User: A glutamate sits on a helix just ahead of a lysine and an arginine, in a site rich in positive charge. It belongs to a helicase associated domain-containing protein from unclassified Prevotella, and the sequence may be just one domain. How does this antibody Fv meet it?

Target: MFSSEAMTQDEAWKKNYDEVMSFITENGRNLSKYNLEERRLYTWLKHNRKQMNQGLLKPEREVRFRELLAMAEQYKRKNQYE

Starting Fv: VH: EVQLVESGGGLVQPGGSLRLSCAASEFDISIYSMSWVRQAPGKGLEWVSVIFVLGSTDYADSVKGRFTISRDNSKNTLYLQMNSLRAEDTGVYYCARDLMGIFVYWGQGTLVTVSS VL: DIQMTQSPSSLSASVGDRVTITCQASQDVDDDLNWYQQKPGKAPKLLIFDTDTLMTGVPSRFSASGSGTDFTFTISSLQPEDIATYYCHQSQRYPLTFGQGTRLEIK

Backbone model:
């Protein structure tokens, strides 16, 4: 078929998931829309969160995405390191 | 459908204690952050507390040190232990499923009245 | 902490009117600004999240816009069932904070 050199939609989704997860864990902070180097991943994250809130995210993606969000919300907390 | 049902509200004197419960159905409470939001009679909404998926907690300054949020995953139930209650704690208490701070699902609330 | 200021506190309008409510944050909240509708005796209902994204099933007469600190909520043609109190809410950072509310009535 066409897939030997091209990424499927699921593979592309997983690649972005892995990049976002790595960014947040390695940098100890969330993505910023004000940083152009981060904008692509920020946009991907925002798009998937909207799909999840609207009930449109594939179930298997929802499970993984929820795990990513649980990790990311640590950096929204007022007293995370106190 | 996702449902959240609060209970445990009532009339209590200042300095007293009360424990609120929020029974969740149609989803697993252990995999979502959960928040309590309150509303004084005729007033606006005030976020009170959150318990995150990973177990850490946070509180509004107005209740910190007096309120404790917790959950029992085996009972699929969220709790709010309220101690040293004050008149300004009077209001309807809602539990809500919290996704990055956004509340799509809410309970119908339970009334807490703190009055001498 | 981020303070949220809504304007006006109350509003009276006729069926078919365009209604606009504003919300100002004391600090930049990015696009993490949400709008809830609450009818008497009921829990709030999320209408719009992330500044301008409508929840599934919300009528298209509802819309919102803004960025950073200044946000607007609009009902293009007021209907009788839109009588409620409306709240803006920032989800950028805990403690999460709401505007004081705008009570909307039919004239």
């Amino acid at each position: 078929m066409f897939s030997s050199e091209a990424m499927t939609q699921d593979e592309a989704w997983k690649k972005n998931y892995d990049e976002v997860m790595s960014f947040i864990t390695e940098n100890g902070r969330n993505l910023s829309k004000y940083n152009l180097e981060e904008r692509r991943l920020y946009t991907w994250l925002k798009h998937n969160r909207k799909q999840m809130n609207q009930g449109l995210l594939k179930p298997e993606r929802e499970v993984r995405f929820r795990e990513l969000l649980a990790m990311a919300e640590q950096y929204k907390r007022k007293n995370q390191y106190e | 459908e996702v449902q959240l049902v609060e209970s445990g509200g009532g009339l209590v004197q200042p300095g007293g204690s009360l424990r609120l419960s929020c029974a969740a159905s149609e989803f697993d409470i252990s995999i979502y952050s959960m928040s309590w939001v309150r509303q004084a009679p005729g007033k606006g909404l005030e976020w009170v507390s959150v318990i995150f998926v990973l177990g850490s907690t946070d509180y509004a300054d107005s209740v910190k040190g007096r309120f404790t949020i917790s959950r029992d995953n085996s009972k699929n139930t969220l709790y709010l232990q309220m101690n040293s209650l004050r008149a300004e704690d009077t209001g309807v208490y809602y539990c809500a499923r919290d996704l990055m701070g956004i509340f799509v699902y809410w309970g119908q609330g339970t009334l807490v009245t703190v009055s001498s | 902490d981020i303070q949220m200021t809504q304007s006006p506190s109350s509003l009276s309008a006729s069926v078919g009117d365009r209604v606009t409510i504003t919300c100002q944050a004391s600090q930049d909240v990015d696009d993490d600004l949400n709008w809830y509708q609450q009818k008497p005796g009921k829990a709030p209902k999320l209408l719009i999240f992330d500044t301008d994204t409508l929840m599934t099933g919300v009528p298209s007469r509802f819309s919102a816009s803004g960025s950073g600190t200044d946000f607007t909520f609009t009902i293009s043609s007021l209907q009788p069932e839109d009588i409620a109190t409306y709240y803006c809410h920032q989800s950028q950072r805990y403690p999460l904070t709401f505007g004081q509310g705008t009570r909307l009535e039919i004239k």

Model: That glutamate is target E73, hydrogen-bonded to heavy S33. The heavy loops cover its helix, while light-chain aspartates face target K33, K46, R49 and K76. All structures and binding effects here come from prediction, not experiment. Numbering runs sequentially along each chain, and residues not marked heavy or light are the target's.

User: What happens with heavy D58E and light Y94F?

Model: Predicted affinity is lower. Heavy D58 in CDR-H2 hydrogen-bonds to the K78 backbone, and light Y94 in CDR-L3 lies against K76 and R77. The new design has no reliable placement, so the effects of lengthening the acid and removing the hydroxyl cannot be separated.

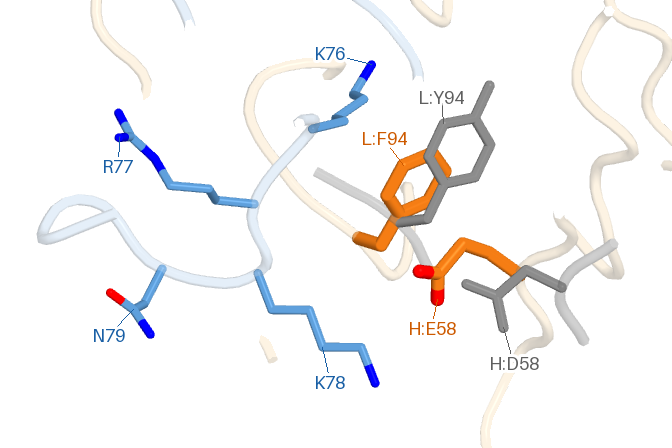
Light Y94F and heavy D58E near K76, R77, K78 and N79, with old side chains gray, new ones orange and target residues blue. Dashes in these pictures mark polar contacts in a single prediction; some don't hold up in repeat predictions, and the text doesn't count them.

User: And heavy I102M with light S91A?

Model: This pair also lowers predicted affinity. Heavy I102 in CDR-H3 only grazes N53, and light S91 bonds to K76 through its backbone. Alanine could keep that bond, so the contacts do not explain why the modelled complex becomes uncertain.

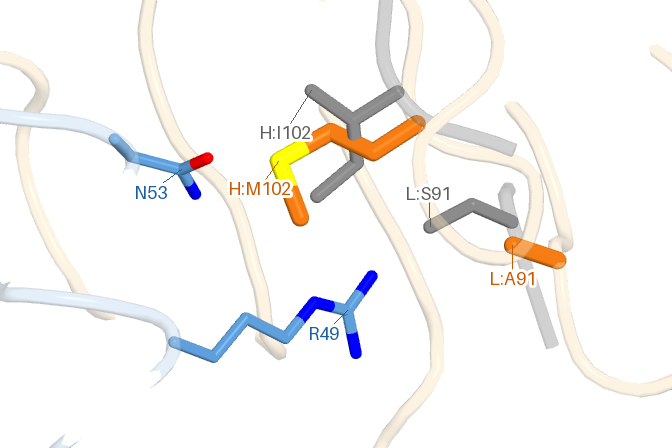
Heavy I102M and light S91A beside R49 and N53.

User: How about heavy I31Y and V104A?

Model: Predicted affinity is essentially unchanged, so the starting design remains the incumbent, the best so far. In CDR-H1, tyrosine rests against R66 as isoleucine does, while alanine gives up valine's faint contact with N53. Light D30 gains a hydrogen bond to Y42, with no evident net benefit.

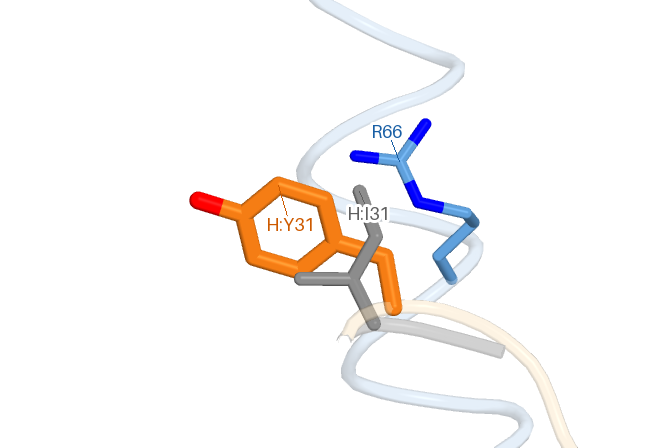
Heavy I31Y next to R66.

User: What do heavy Y32M and light R93F do?

Model: They give lower predicted affinity. In the incumbent, heavy Y32 leans on R66 and light R93 just brushes K76. Losing an aromatic face that suits arginine may hurt, but the new design cannot be placed reliably, and either substitution could be responsible.

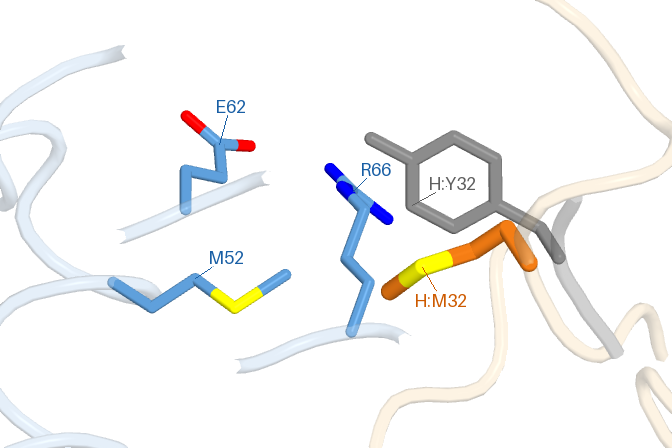
Heavy Y32M with M52, E62 and R66.

User: Suppose the substitutions are heavy I31F and S33N.

Model: Predicted affinity comes out lower. The original residues touch R66 and hydrogen-bond to E73, respectively, and the replacements yield no trustworthy arrangement. Since the earlier design tolerates a ring at heavy 31, the longer asparagine is the likelier problem, though it is not isolated.

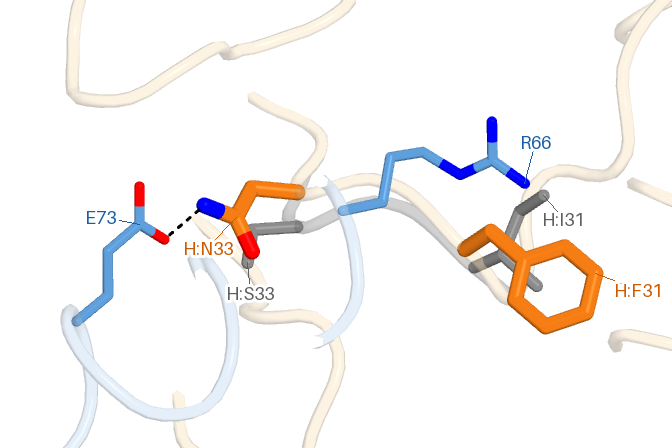
Heavy I31F and S33N near R66 and E73.

User: What about light D28G and D31K?

Model: Predicted affinity is far lower. In CDR-L1, light D28 hydrogen-bonds to Y34, while light D31 bonds to Y42 and forms a salt bridge with K46. Glycine removes one acid and lysine reverses the other's charge. Repulsion from K46 is plausible, but the modelled complex is too uncertain to show it.

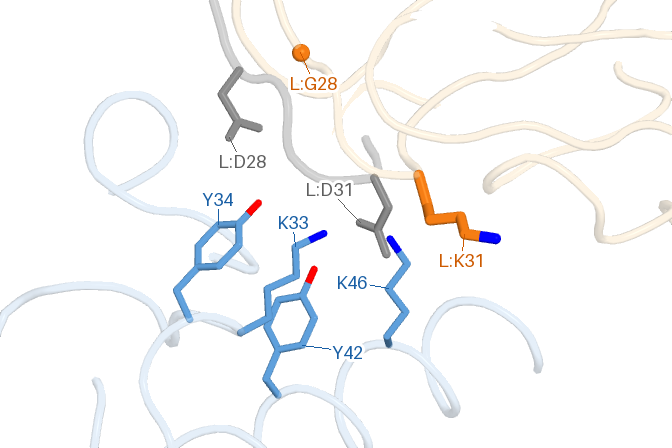
Light D31K and D28G with K33, Y34, Y42 and K46.

User: How do light D32L and L54S fare?

Model: Predicted affinity is higher, and this design becomes the incumbent. Leucine surrenders the aspartate's salt bridges to R49 and K76, only skimming them and Y42. In CDR-L2, serine keeps the backbone bond to Q54. Nearby, light D52 gains a salt bridge to K46 and light D31 settles against Y42. These adjustments may outweigh the lost bridges, but neither substitution can take sole credit.

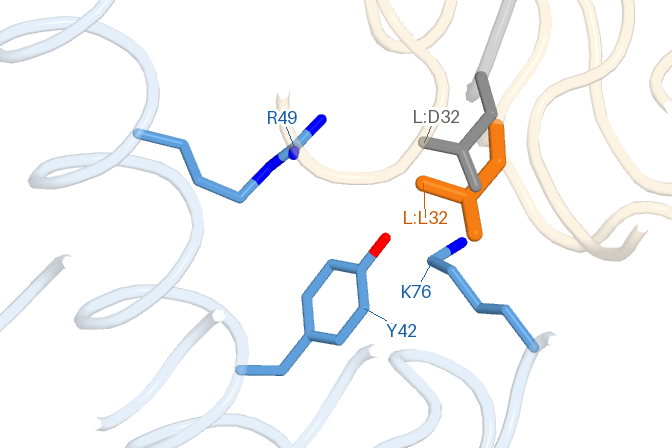
Light D32L among Y42, R49 and K76.

User: What comes of heavy I31D and F52L?

Model: The pair raises predicted affinity and is carried forward. Aspartate keeps the contact with R66 and adds a salt bridge, which isoleucine cannot make. In CDR-H2, leucine retains phenylalanine's contacts with E73 and R77 and also reaches Q74, while the heavy V53 backbone bonds to E73. Charge pairing and a closer fit could both contribute.

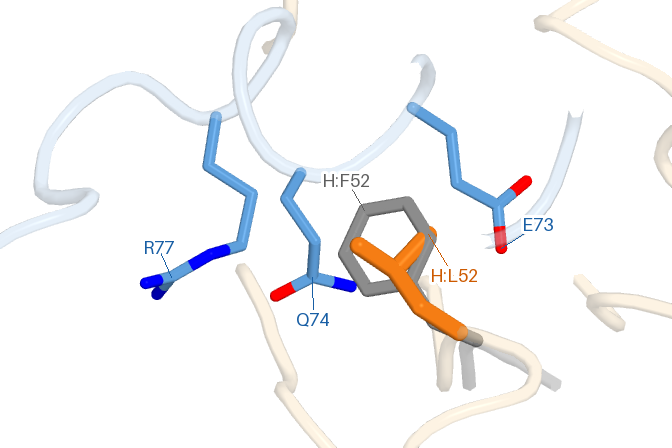
Heavy F52L beside E73, Q74 and R77.

User: And heavy L52S with light F49Y?

Model: Far lower predicted affinity results. Serine hardly reaches E73, Q74 and R77, which leucine covers, and neighboring CDR-H2 contacts disappear. The tyrosine, a framework residue, gains a hydrogen bond to N53 but loses phenylalanine's contact with K50. Reduced packing at either position may be the cost.

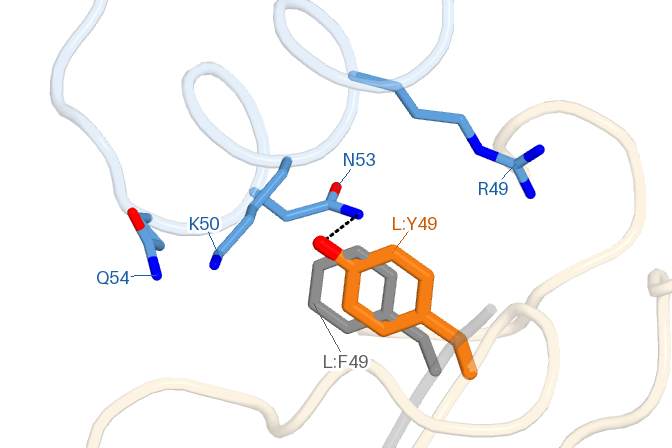
Light F49Y with R49, K50, N53 and Q54.

User: What is the effect of heavy Y32W and L54I?

Model: Predicted affinity is lower than the incumbent's. Tryptophan touches M52 and R66 but lacks the hydrogen bonds that tyrosine now makes to E62 and R66. Isoleucine, branched closer to the backbone, keeps Q74 but loses A70. Extra bulk at heavy 32 apparently does not offset these losses.

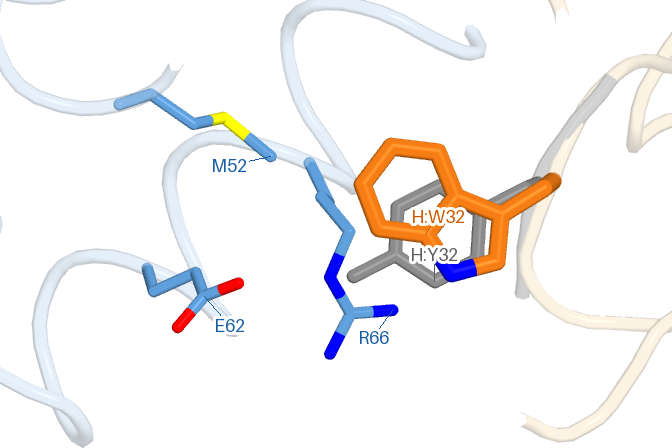
Heavy Y32W near M52, E62 and R66.

User: How about heavy V104Y and light D30K?

Model: Together they lower predicted affinity. Tyrosine makes fuller contact with N53 than valine does. Lysine keeps the aspartate's contact with Y34 but loses K33, perhaps because like charges repel. Heavy D98 also ends up close to E73, so the cause may be spread across the interface.

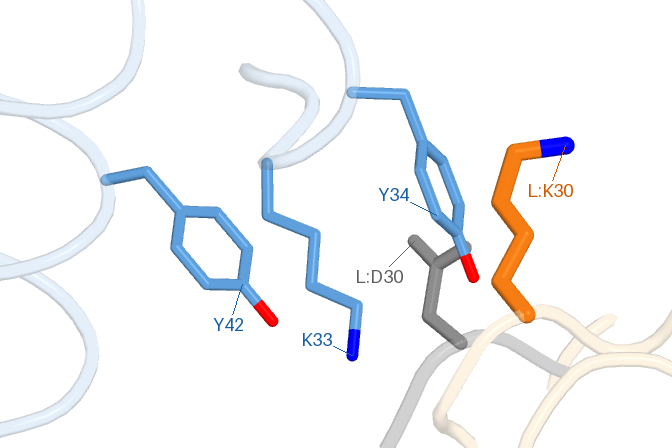
Light D30K with K33, Y34 and Y42.

User: What does heavy D58N do alone?

Model: Predicted affinity is higher, making this the new incumbent. Aspartate bonds to the K78 backbone, whereas asparagine bonds to that of Q80, and the Fv shifts. Heavy M100 gains contact with R49 and heavy I102 with N53, although some CDR-H2 contacts go. A neutral amide can both donate and accept hydrogen bonds, which may suit this loop's backbone better.

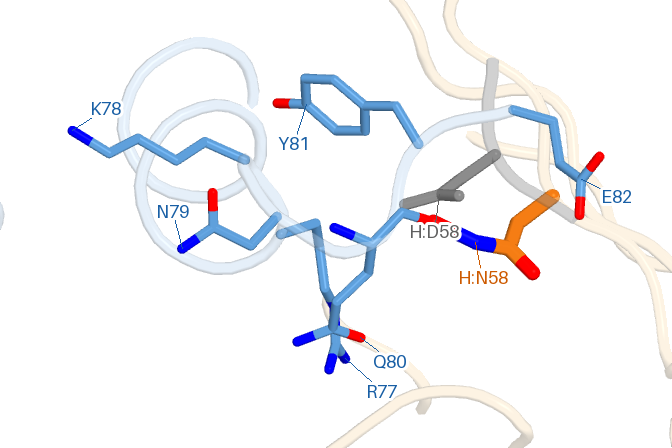
Heavy D58N beside the target stretch from R77 to E82.

User: What happens with heavy Y32R and T57D?

Model: Predicted affinity is much lower. Heavy Y32 lies against R66, while heavy T57 scarcely meets Y81. Arginine would set positive charge beside R66, a plausible penalty, but with an unreliable modelled complex and two substitutions, that remains an inference.

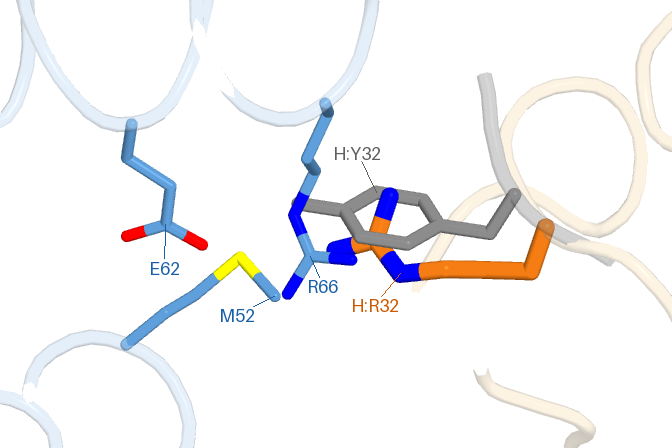
Heavy Y32R with M52, E62 and R66.

User: And heavy M100R with light Q92I?

Model: This design has far lower predicted affinity. Methionine in CDR-H3 fits against R49 and E73; arginine touches R49 and L69 but brings like charges together. In CDR-L3, glutamine bonds to K76 and, through backbone, to R77, while isoleucine merely grazes N79. Both repulsion and lost hydrogen bonds probably count.

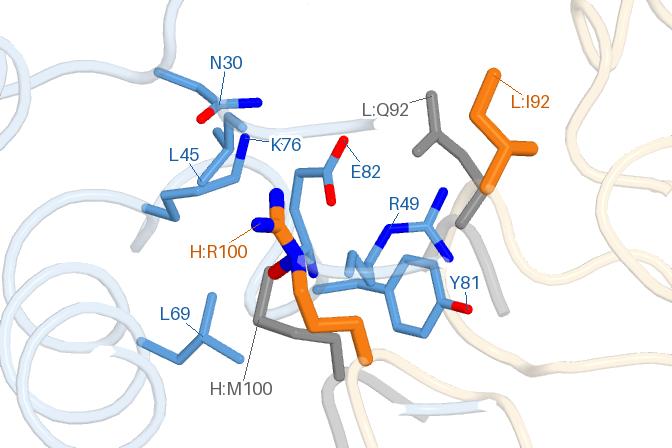
Heavy M100R and light Q92I with target residues including R49, L69 and K76.

User: What about light Y94F by itself?

Model: Predicted affinity ends up far lower. Tyrosine rests against R77 and Q80, with a backbone hydrogen bond to Q80. Phenylalanine touches K76 instead, and both heavy L52 and light S91 lose R77. Only a hydroxyl is removed, so it may help position the ring and loop, though the contacts show no bond from the hydroxyl itself.

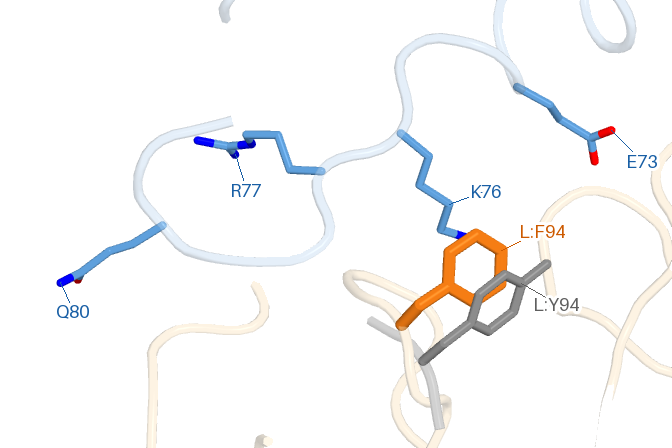
Light Y94F among E73, K76, R77 and Q80.

User: And heavy D31Y alone?

Model: Here too, predicted affinity is much lower. Tyrosine still touches R66 and adds a backbone hydrogen bond, but the salt bridge is gone, as are CDR-H3 contacts with R49 and N53. Given that tyrosine earlier looks comparable to isoleucine, the aspartate's charge is probably what helps.

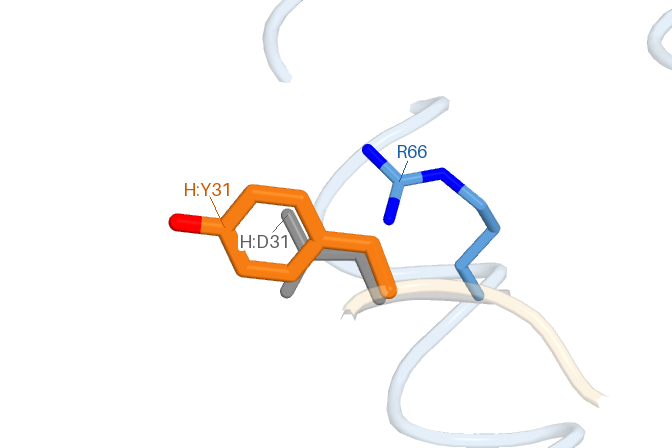
Heavy D31Y next to R66.

User: How do light D30G and F49L fare?

Model: They leave predicted affinity far lower. Glycine loses the salt bridge to K33, and leucine keeps K50 and N53 but misses Q54, which phenylalanine reaches. CDR-L3 bonds to K76 and R77 also disappear. The acid, the ring or both may help hold the light chain in place.

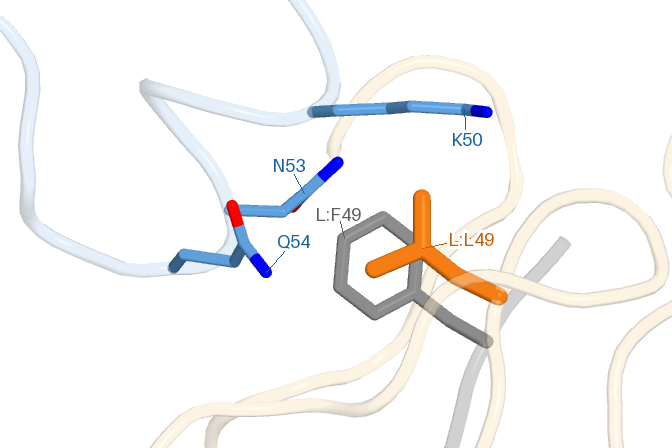
Light F49L with K50, N53 and Q54.

User: Which design is best overall?

Model: It is the one combining heavy I31D, F52L and D58N with light D32L and L54S. Its predicted affinity is far higher than the starting design's, and its interface is modelled with confidence.

Final Fv: VH: EVQLVESGGGLVQPGGSLRLSCAASEFDISDYSMSWVRQAPGKGLEWVSVILVLGSTNYADSVKGRFTISRDNSKNTLYLQMNSLRAEDTGVYYCARDLMGIFVYWGQGTLVTVSS VL: DIQMTQSPSSLSASVGDRVTITCQASQDVDDLLNWYQQKPGKAPKLLIFDTDTSMTGVPSRFSASGSGTDFTFTISSLQPEDIATYYCHQSQRYPLTFGQGTRLEIK

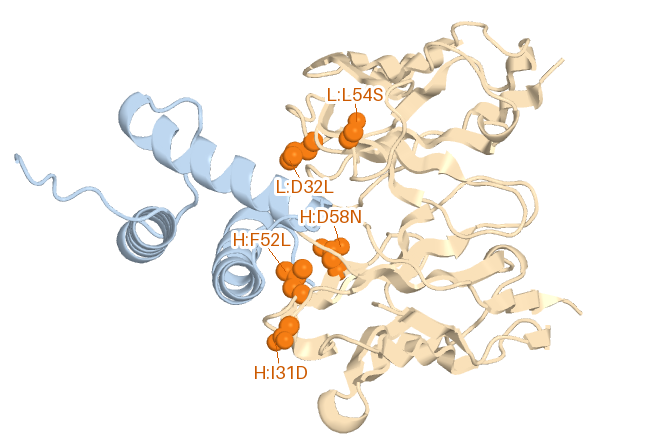
The whole final complex, with the target pale blue, the binder pale orange and side chains that differ from the start as orange spheres.

User: What does this target want from a binder?

Model: The predictions favor acids facing particular basic residues: heavy D31 at R66, light D30 at K33 and light D31 at K46, with light D50 also pairing with R49. Acid is not preferred everywhere, since the best design has leucine at light 32 and gains from asparagine at heavy 58.

Along the helices, they favor keeping hydrophobic packing from heavy L52, L54 and M100 and light F49, with heavy Y32 against R66 and the small, polar heavy S33 at E73. Near K76 through Q80, they favor the polar groups of heavy N58 and light Q92 and Y94.

The evidence is clearest for heavy D31, heavy N58 and light Y94, each examined alone; the other preferences rest on paired substitutions or contacts only. The predictions argue against placing positive charge opposite K33, K46, R49 or R66, shrinking heavy L52 or light F49, and removing the hydroxyl of light Y94.